# Fitting a minibinder to a pentacotripeptide-repeat surface

The surface this binder covers is a stretch of helices and connecting loops, with hydrophobic side chains in the middle and charged ones toward the edges. It belongs to the pentacotripeptide-repeat region of a PRORP domain-containing protein from fabids. All structures and outcomes here are computed predictions, not experimental measurements.

Target sequence: MVLNSMAEHGISPTMVHYACVVDLLGRTGHLNEGYDIIKNLPCKPSMSILESLLGACSAHGNVELAEKLCGMMIETDPEKAGPYVMLSNIYNASERWIDAGRVRSNLEGRELRKDPGFSALLVD

Starting binder, 76 residues: SMFRVIIKALVAILKELGLEDLAEEARENVKTEEELEEFGAKVGERLRRNGSPEAEKFVEVLEAALEILEARAEND

A model of the two together, with the target as the first chain:
Amino acid sequence: MVLNSMAEHGISPTMVHYACVVDLLGRTGHLNEGYDIIKNLPCKPSMSILESLLGACSAHGNVELAEKLCGMMIETDPEKAGPYVMLSNIYNASERWIDAGRVRSNLEGRELRKDPGFSALLVD
Amino acid sequence: SMFRVIIKALVAILKELGLEDLAEEARENVKTEEELEEFGAKVGERLRRNGSPEAEKFVEVLEAALEILEARAEND
Repeated sequence: MVLNSMAEHGISPTMVHYACVVDLLGRTGHLNEGYDIIKNLPCKPSMSILESLLGACSAHGNVELAEKLCGMMIETDPEKAGPYVMLSNIYNASERWIDAGRVRSNLEGRELRKDPGFSALLVD
Repeated sequence: SMFRVIIKALVAILKELGLEDLAEEARENVKTEEELEEFGAKVGERLRRNGSPEAEKFVEVLEAALEILEARAEND
């Protein structure tokens, strides 16, 4: 039953094993090792495994790796705001205000193009 | 390669657990999947004698790593 549910969500049993390893590496602060596993995956990494390591990057202040993970998450689902928000927060925490502003402007530009009614509401 | 990536990951975790002697053994002596299976049995035996929750979690991760490598070897 659980395996059928995983397959229906695009999660293979092997990806569960990879997630187990990456999760422990992230929680113990071994972020580069976790990323190496993700780079060497035989298939596209799940959003879940990327989010797990990104959370660890945020907790440990690893901006460079967070940028790479957020890039991968955006390529997977460009309409999700989460990676943009998280990256902006990480940049702000590292006092990289120009980069944080750029990410925020990028997100706002995407939302305006996707929701024309938003602009009409602002005219009021 | 994934094998080398997994060995590096296991070494990092063993050091975190304070098992530096085993971490060094993995780095220096584990070059094949068969050697990793033998190493895993040694590590598992040692950790199960301690009986800690951290030891049980590591055994789960080691088993996951071996499943990963077996799946890749079948695709070679």

At the start, binder helix 1 lies against the target's L24, L25, H30 and D36, while helix 4 covers the target's H17, Y18, C20 and V21. Every mutation is in the binder, and each trial builds on the best design so far and is compared with it.

## Helices 1 and 4 across the target's face

Q: In trial 1, is it true that A9E with E67K leaves predicted binding unaffected?

A: No, predicted binding drops, and the starting design stays. Before the change, A9 in helix 1 rests on the target's L25, and E67 in helix 4 on its H17. The variant cannot be placed reliably. A carboxylate against leucine is plausibly costly, but the charge reversal at 67 could also be responsible.

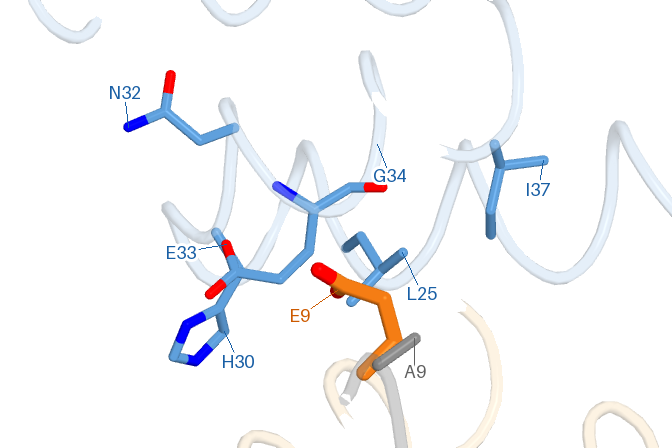
A9E near the target's L25, H30 and E33, with the old side chain gray, the new one orange and target residues blue. Each close-up shows one of several predicted models, with close polar atoms joined by dashes; the text goes by what most predictions agree on, which may be fewer bonds.

Q: In trial 2, what is the net effect of I13Q on predicted binding?

A: A large predicted gain, and I13Q is carried forward. In helix 1, I13 lies against the target's L24 and L25, whereas Q13 hydrogen-bonds to its R27. The binder also shifts: M2 leaves the target's Y18 and N40 for I37, and V5 leaves the target's I37 for H30 and E33. An uncharged amide can accept a hydrogen bond from arginine, which may help settle this new position.

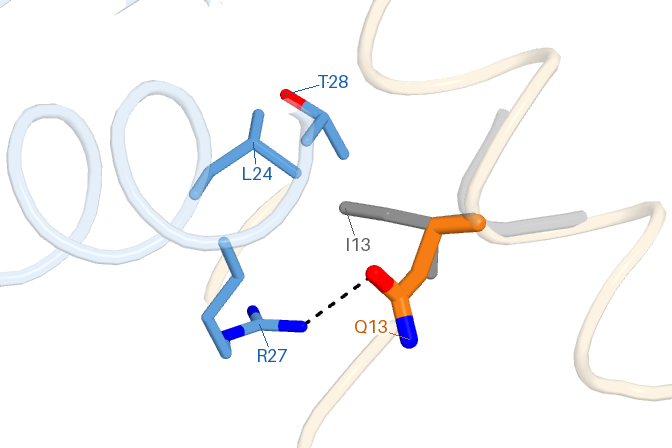
I13Q beside the target's L24, R27 and T28.

Q: In trial 3, does K57R with A65E raise predicted binding?

A: It doesn't; it lowers it sharply, and both are dropped. In helix 4, K57 sits near the like-charged R27 of the target, and A65 grazes the target's V21. The variant has no dependable arrangement. Arginine keeps the positive charge, while glutamate adds bulk and charge beside a hydrophobic residue, so either might be unwelcome.

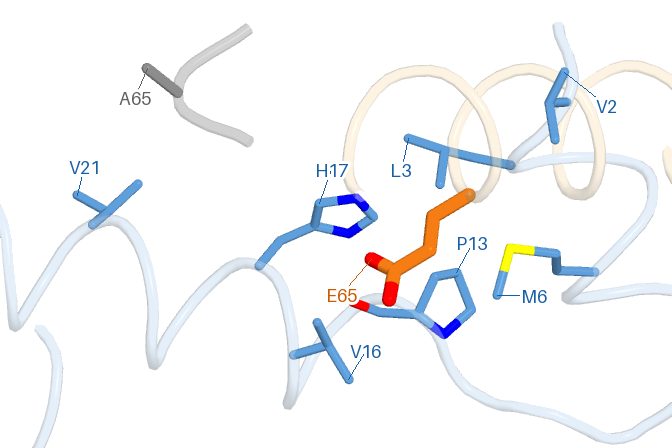
A65E with the target's P13, H17 and V21.

Q: In trial 4, is the variant with Q13L and A64F a weaker or stronger partner?

A: Much weaker, the prediction suggests, and it is set aside. No clear binding position emerges. Leucine cannot make the hydrogen bond from Q13 to the target's R27, and phenylalanine may be too large where A64 fits against the target's H17 and C20. The trial does not separate these costs.

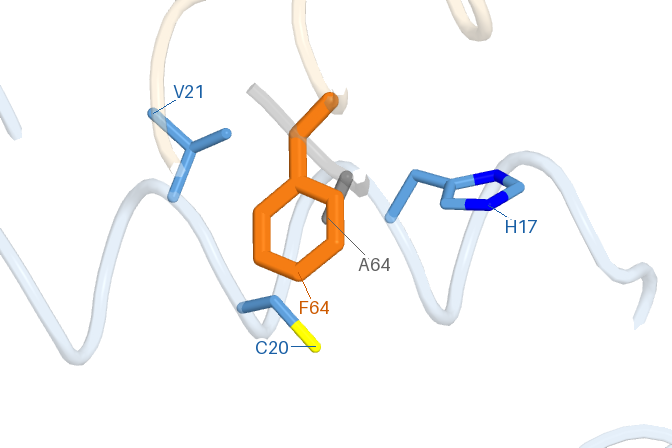
A64F next to the target's H17, C20 and V21.

Q: In trial 5, is it true that V61T with E70R leaves predicted binding unaffected?

A: No, predicted binding rises, and both helix 4 mutations are kept. Threonine is shaped much like valine and preserves the contact with the target's L24. E70 has no lasting partner, while R70 just reaches the target's N4. Elsewhere, binder M2 picks up the target's D36, and binder E67 its P13. The gain may come from these adjustments, but neither mutation can be credited alone.

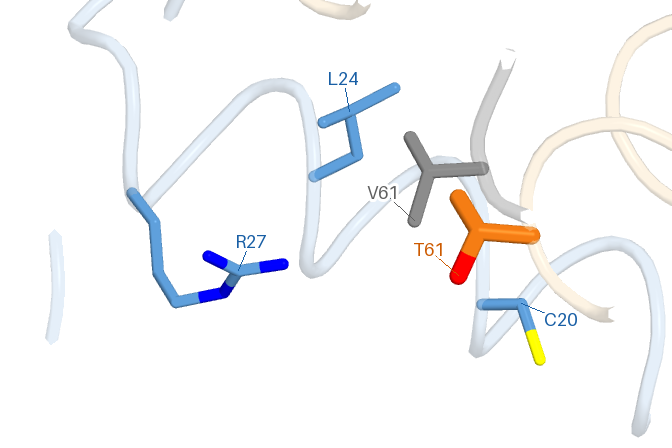
V61T near the target's C20, L24 and R27.

## Around the target's Y18, E33 and D36

Q: In trial 6, what does I68K do to predicted binding overall?

A: It brings a large predicted loss and is not kept. I68 in helix 4 nestles against the target's Y18 and V21, and with lysine the binder finds no reliable fit. The likely reason is that this site needs a substantial hydrophobic side chain and cannot make up for stripping water from a charged one.

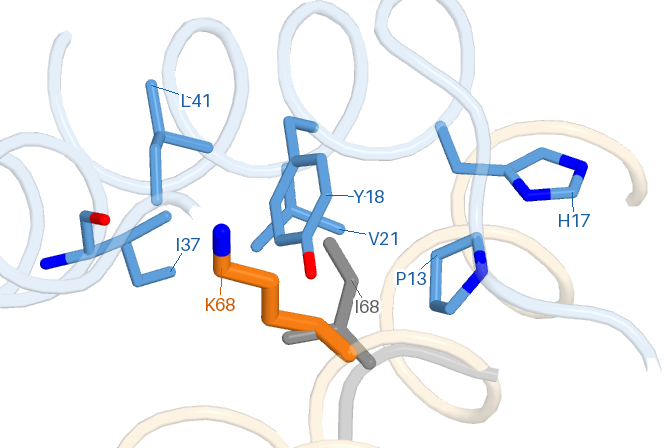
I68K among the target's P13, H17, Y18 and V21.

Q: In trial 7, does V5E raise predicted binding?

A: It doesn't; predicted binding falls steeply, so valine stays. V5 in helix 1 leans on the target's H30 and E33, while the variant's placement is uncertain. Glutamate gives up a compact nonpolar shape and probably brings negative charge close to the target's E33.

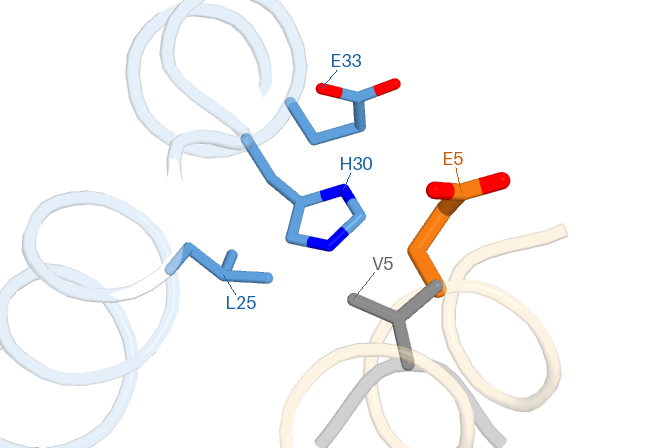
V5E beside the target's L25, H30 and E33.

Q: In trial 8, does V5R make a weaker or stronger partner?

A: A far weaker one in the prediction, and valine stays again. R5 still touches the target's E33 and forms a salt bridge with its D36, but no longer rests on its H30. Binder R72 loses its own bridge to D36, and binder M2 comes off the target's E33. The new bridge thus seems only to replace an existing one. With both charges faring badly, position 5 appears to need compact, nonpolar packing.

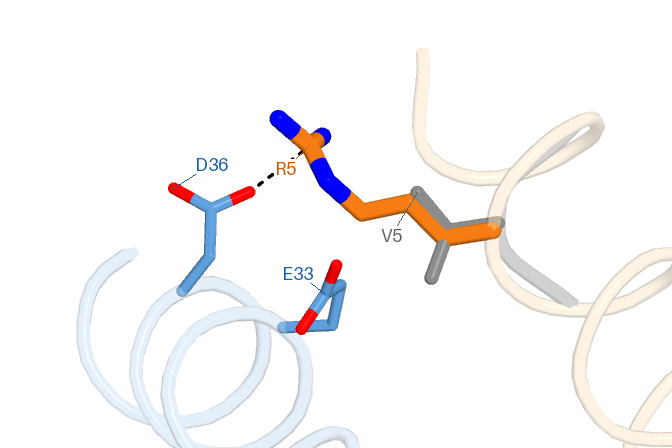
V5R with the target's E33 and D36.

Q: In trial 9, is it true that A65T with R72L leaves predicted binding unaffected?

A: No, predicted binding declines, and the pair is discarded. In helix 4, T65 brushes the target's V21 and L24, where alanine brushes only V21, and L72 gives up the salt bridge to the target's D36. Binder A64 gains the target's C20, but binder M2 and E67 lose the target's D36 and P13, respectively. Either the missing bridge or the larger residue at 65 could explain the decline.

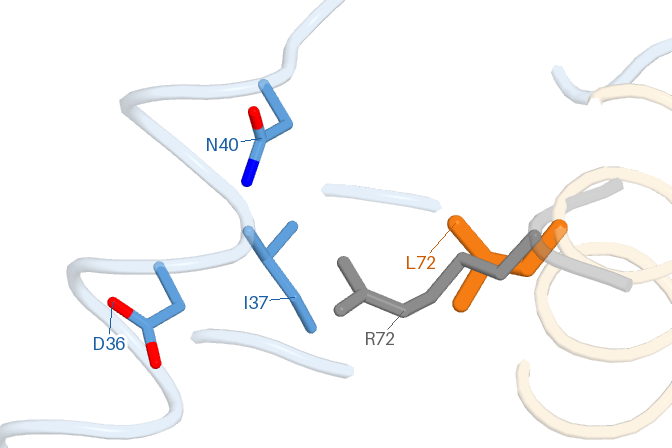
R72L near the target's D36, I37 and N40.

## The target's N-terminal edge and central helix

Q: In trial 10, what is the net predicted effect of E37Q with E63Q?

A: A net loss in predicted binding, so neither is adopted. E37 in helix 3 and E63 in helix 4 both touch the target's L3, and neither glutamine holds a contact. Binder E67 also slips off the target's P13. The lost packing fits the outcome, though the contacts do not show why such similar side chains let go.

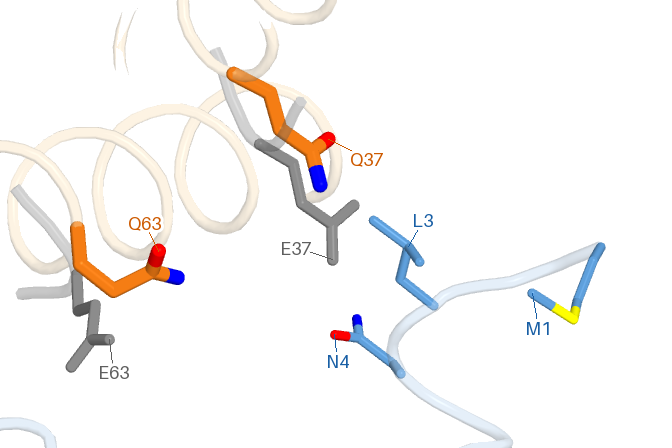
E63Q and E37Q near the target's M1, L3 and N4.

Q: In trial 11, does I6W raise predicted binding?

A: It doesn't; it lowers it greatly, and isoleucine remains. I6 in helix 1 only skims the target's V21 and L25, which might suggest room to spare. Yet the tryptophan variant settles into no clear position. Its rigid double ring is probably too large for the gap.

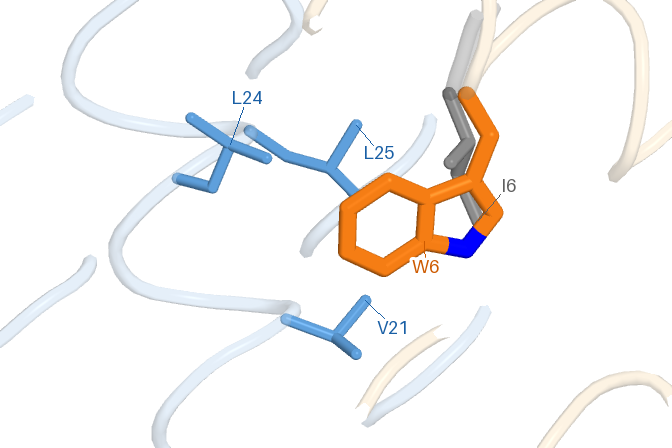
I6W facing the target's V21, L24 and L25.

Q: In trial 12, is the variant with E37K and I68R a weaker or stronger partner?

A: Far weaker, as modelled, and it goes no further. The mutations replace side chains that touch the target's L3 (from position 37) and its Y18 and V21 (from position 68), and no trustworthy complex results. Given I68K alone, another charge at 68 is the likely problem, although E37K may contribute.

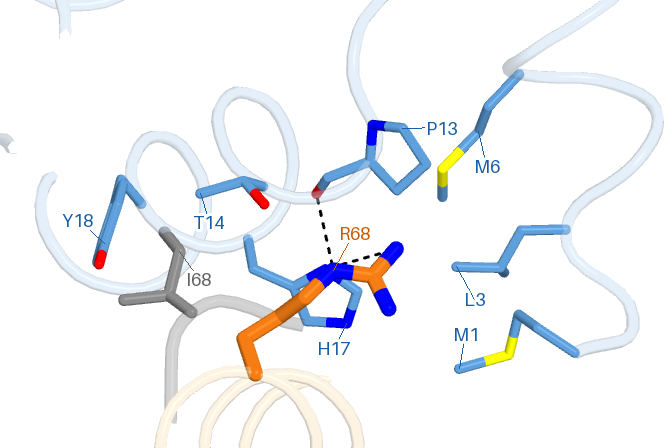
I68R with the target's P13, H17 and Y18.

Q: In trial 13, is it true that T61Y with R70T leaves predicted binding unaffected?

A: Yes, predicted binding is essentially unchanged, so T61 and R70 stay. T61 touches the target's L24, while Y61 spreads across its C20, D23, L24 and R27 and hydrogen-bonds to D23 and R27. Binder I6 and A64 also gain the target's V21 and C20, respectively. However, T70 loses the light touch on the target's N4, and binder M2 and R72 both release its D36. Gains at one end may be cancelled at the other.

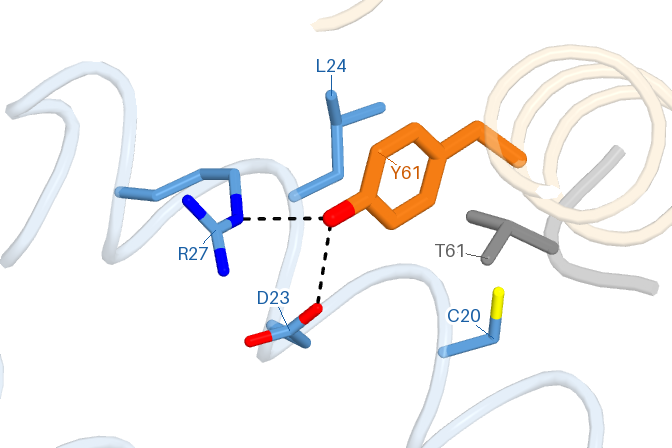
T61Y against the target's C20, D23, L24 and R27.

Q: In trial 14, what is the net effect of E63V with E74L on predicted binding?

A: No real net effect is predicted, and the best design so far stands. In helix 4, valine at 63 contacts the target's L3 just as glutamate does, and position 74 has no regular partner either way. Binder I68 adds the target's P13 without evident benefit. Position 63 apparently does not need its charge.

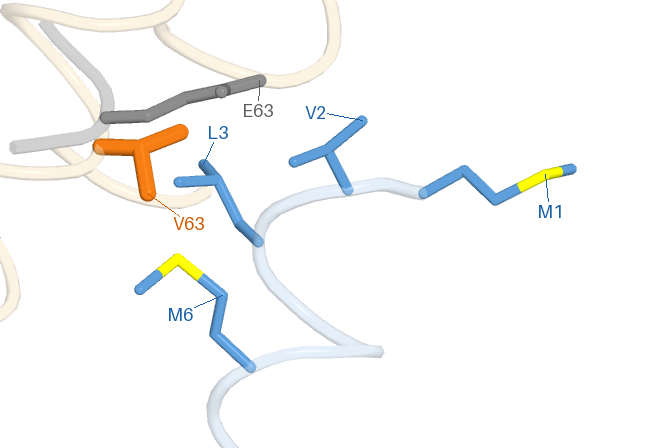
E63V near the target's M1, V2, L3 and M6.

## Along helix 4 and its neighbors

Q: In trial 15, does R48D with A65L raise predicted binding?

A: It doesn't; predicted binding goes down, and both are left behind. In helix 3, D48 loses the faint contact R48 has with the target's M1. L65 presses more fully than alanine on the target's V21, but binder I68 loses that same residue. Binder M2 and E67 also lose the target's D36 and P13, although binder A64 gains its C20. Leucine may be pushing a useful neighbor aside, but R48D cannot be excluded.

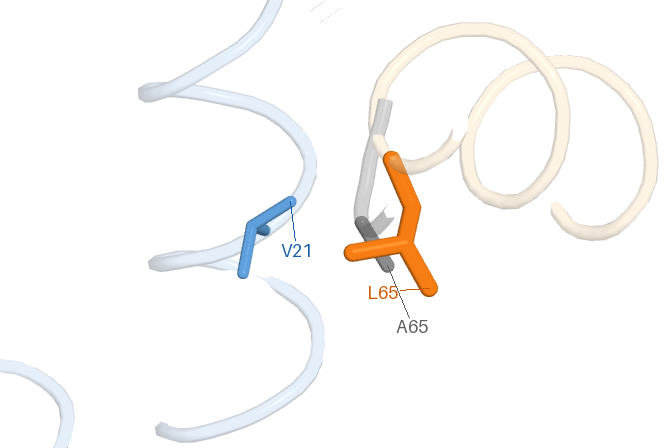
A65L beside the target's V21.

Q: In trial 16, do Q13K and I68A make a weaker or stronger partner?

A: A much weaker one is predicted, and neither is retained. The variant has no well-defined placement. Q13 rests on the target's L24 and hydrogen-bonds to its R27, which lysine would tend to repel. Alanine at 68 would leave the target's Y18 and V21 less covered. Either could account for the loss.

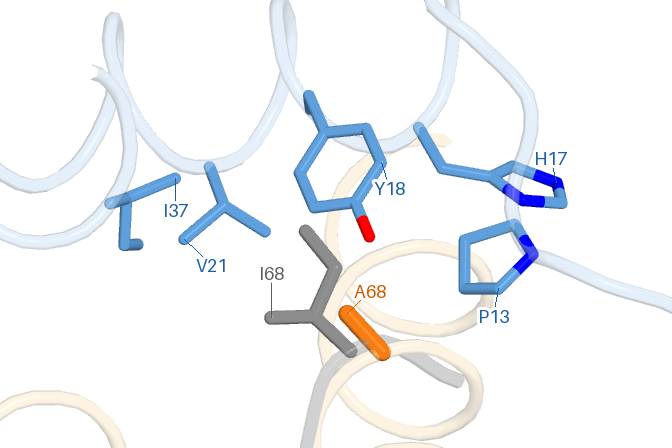
I68A near the target's H17, Y18 and V21.

Q: In trial 17, is it true that F39L with R72L leaves predicted binding unaffected?

A: Yes, predicted binding is about level, and the pair is not taken up. Position 39 in helix 3 holds no target contact before or after. L72 again forfeits the bridge to the target's D36. Binder M2 and E67 lose the target's D36 and P13, while binder I6 gains its V21. The bridge therefore looks dispensable, which points toward A65T in trial 9, unless F39L compensates here.

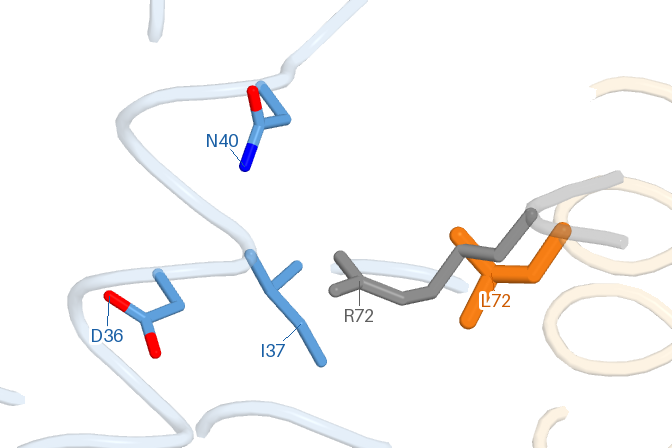
R72L with the target's D36, I37 and N40.

Q: In trial 18, what is the net effect of L66V with E67V on predicted binding?

A: A net predicted gain, and both helix 4 mutations are carried forward. V66 gives up leucine's contact with the target's L3. E67 touches only the target's P13, whereas V67 lies against its I11, P13 and H17. Binder I6 also settles onto the target's V21. A nonpolar side chain plausibly suits this loop better than a carboxylate, though neither mutation is tried alone.

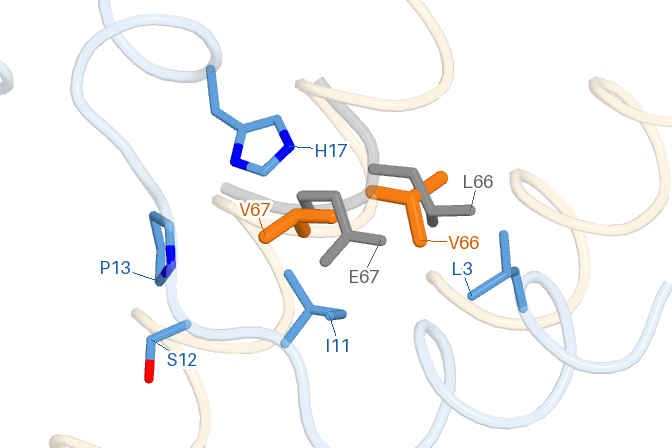
E67V and L66V near the target's L3, I11, P13 and H17.

## The whole interface

The best design overall comes from trial 18 and carries I13Q, V61T, L66V, E67V and E70R. It is predicted to bind far better than the starting design, with a confidently modelled interface.

Final binder sequence: SMFRVIIKALVAQLKELGLEDLAEEARENVKTEEELEEFGAKVGERLRRNGSPEAEKFVETLEAAVVILRARAEND

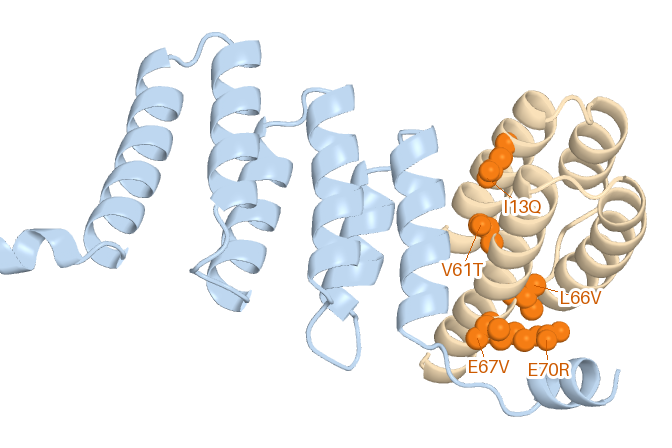
The final complex, with the target pale blue, the binder pale orange and side chains that differ from the start as orange spheres.

On binder helix 1, the predictions favor glutamine at 13, hydrogen-bonded to the target's R27, and compact valine at 5 against the target's H30 and E33. Binder I6, A9 and L10 provide nonpolar cover over the target's V21, L24 and T28, while binder M2 reaches its E33, D36 and I37.

On helix 4, they favor isoleucine at 68 against the target's P13, H17, Y18 and V21, with valine at 67 and alanine at 71 on the target's loop around P13. Alanine is favored at 64 and 65, although larger residues there are tried only in pairs. Position 61, over the target's L24, appears to accept threonine or tyrosine, and the salt bridge from binder R72 to the target's D36 seems optional.

The predictions argue most clearly against either charge at 5, lysine at 68 and tryptophan at 6. Paired mutations also counsel against charge at 9 and against replacing Q13. Added contacts deserve caution whenever they come at the expense of packing that is already in place.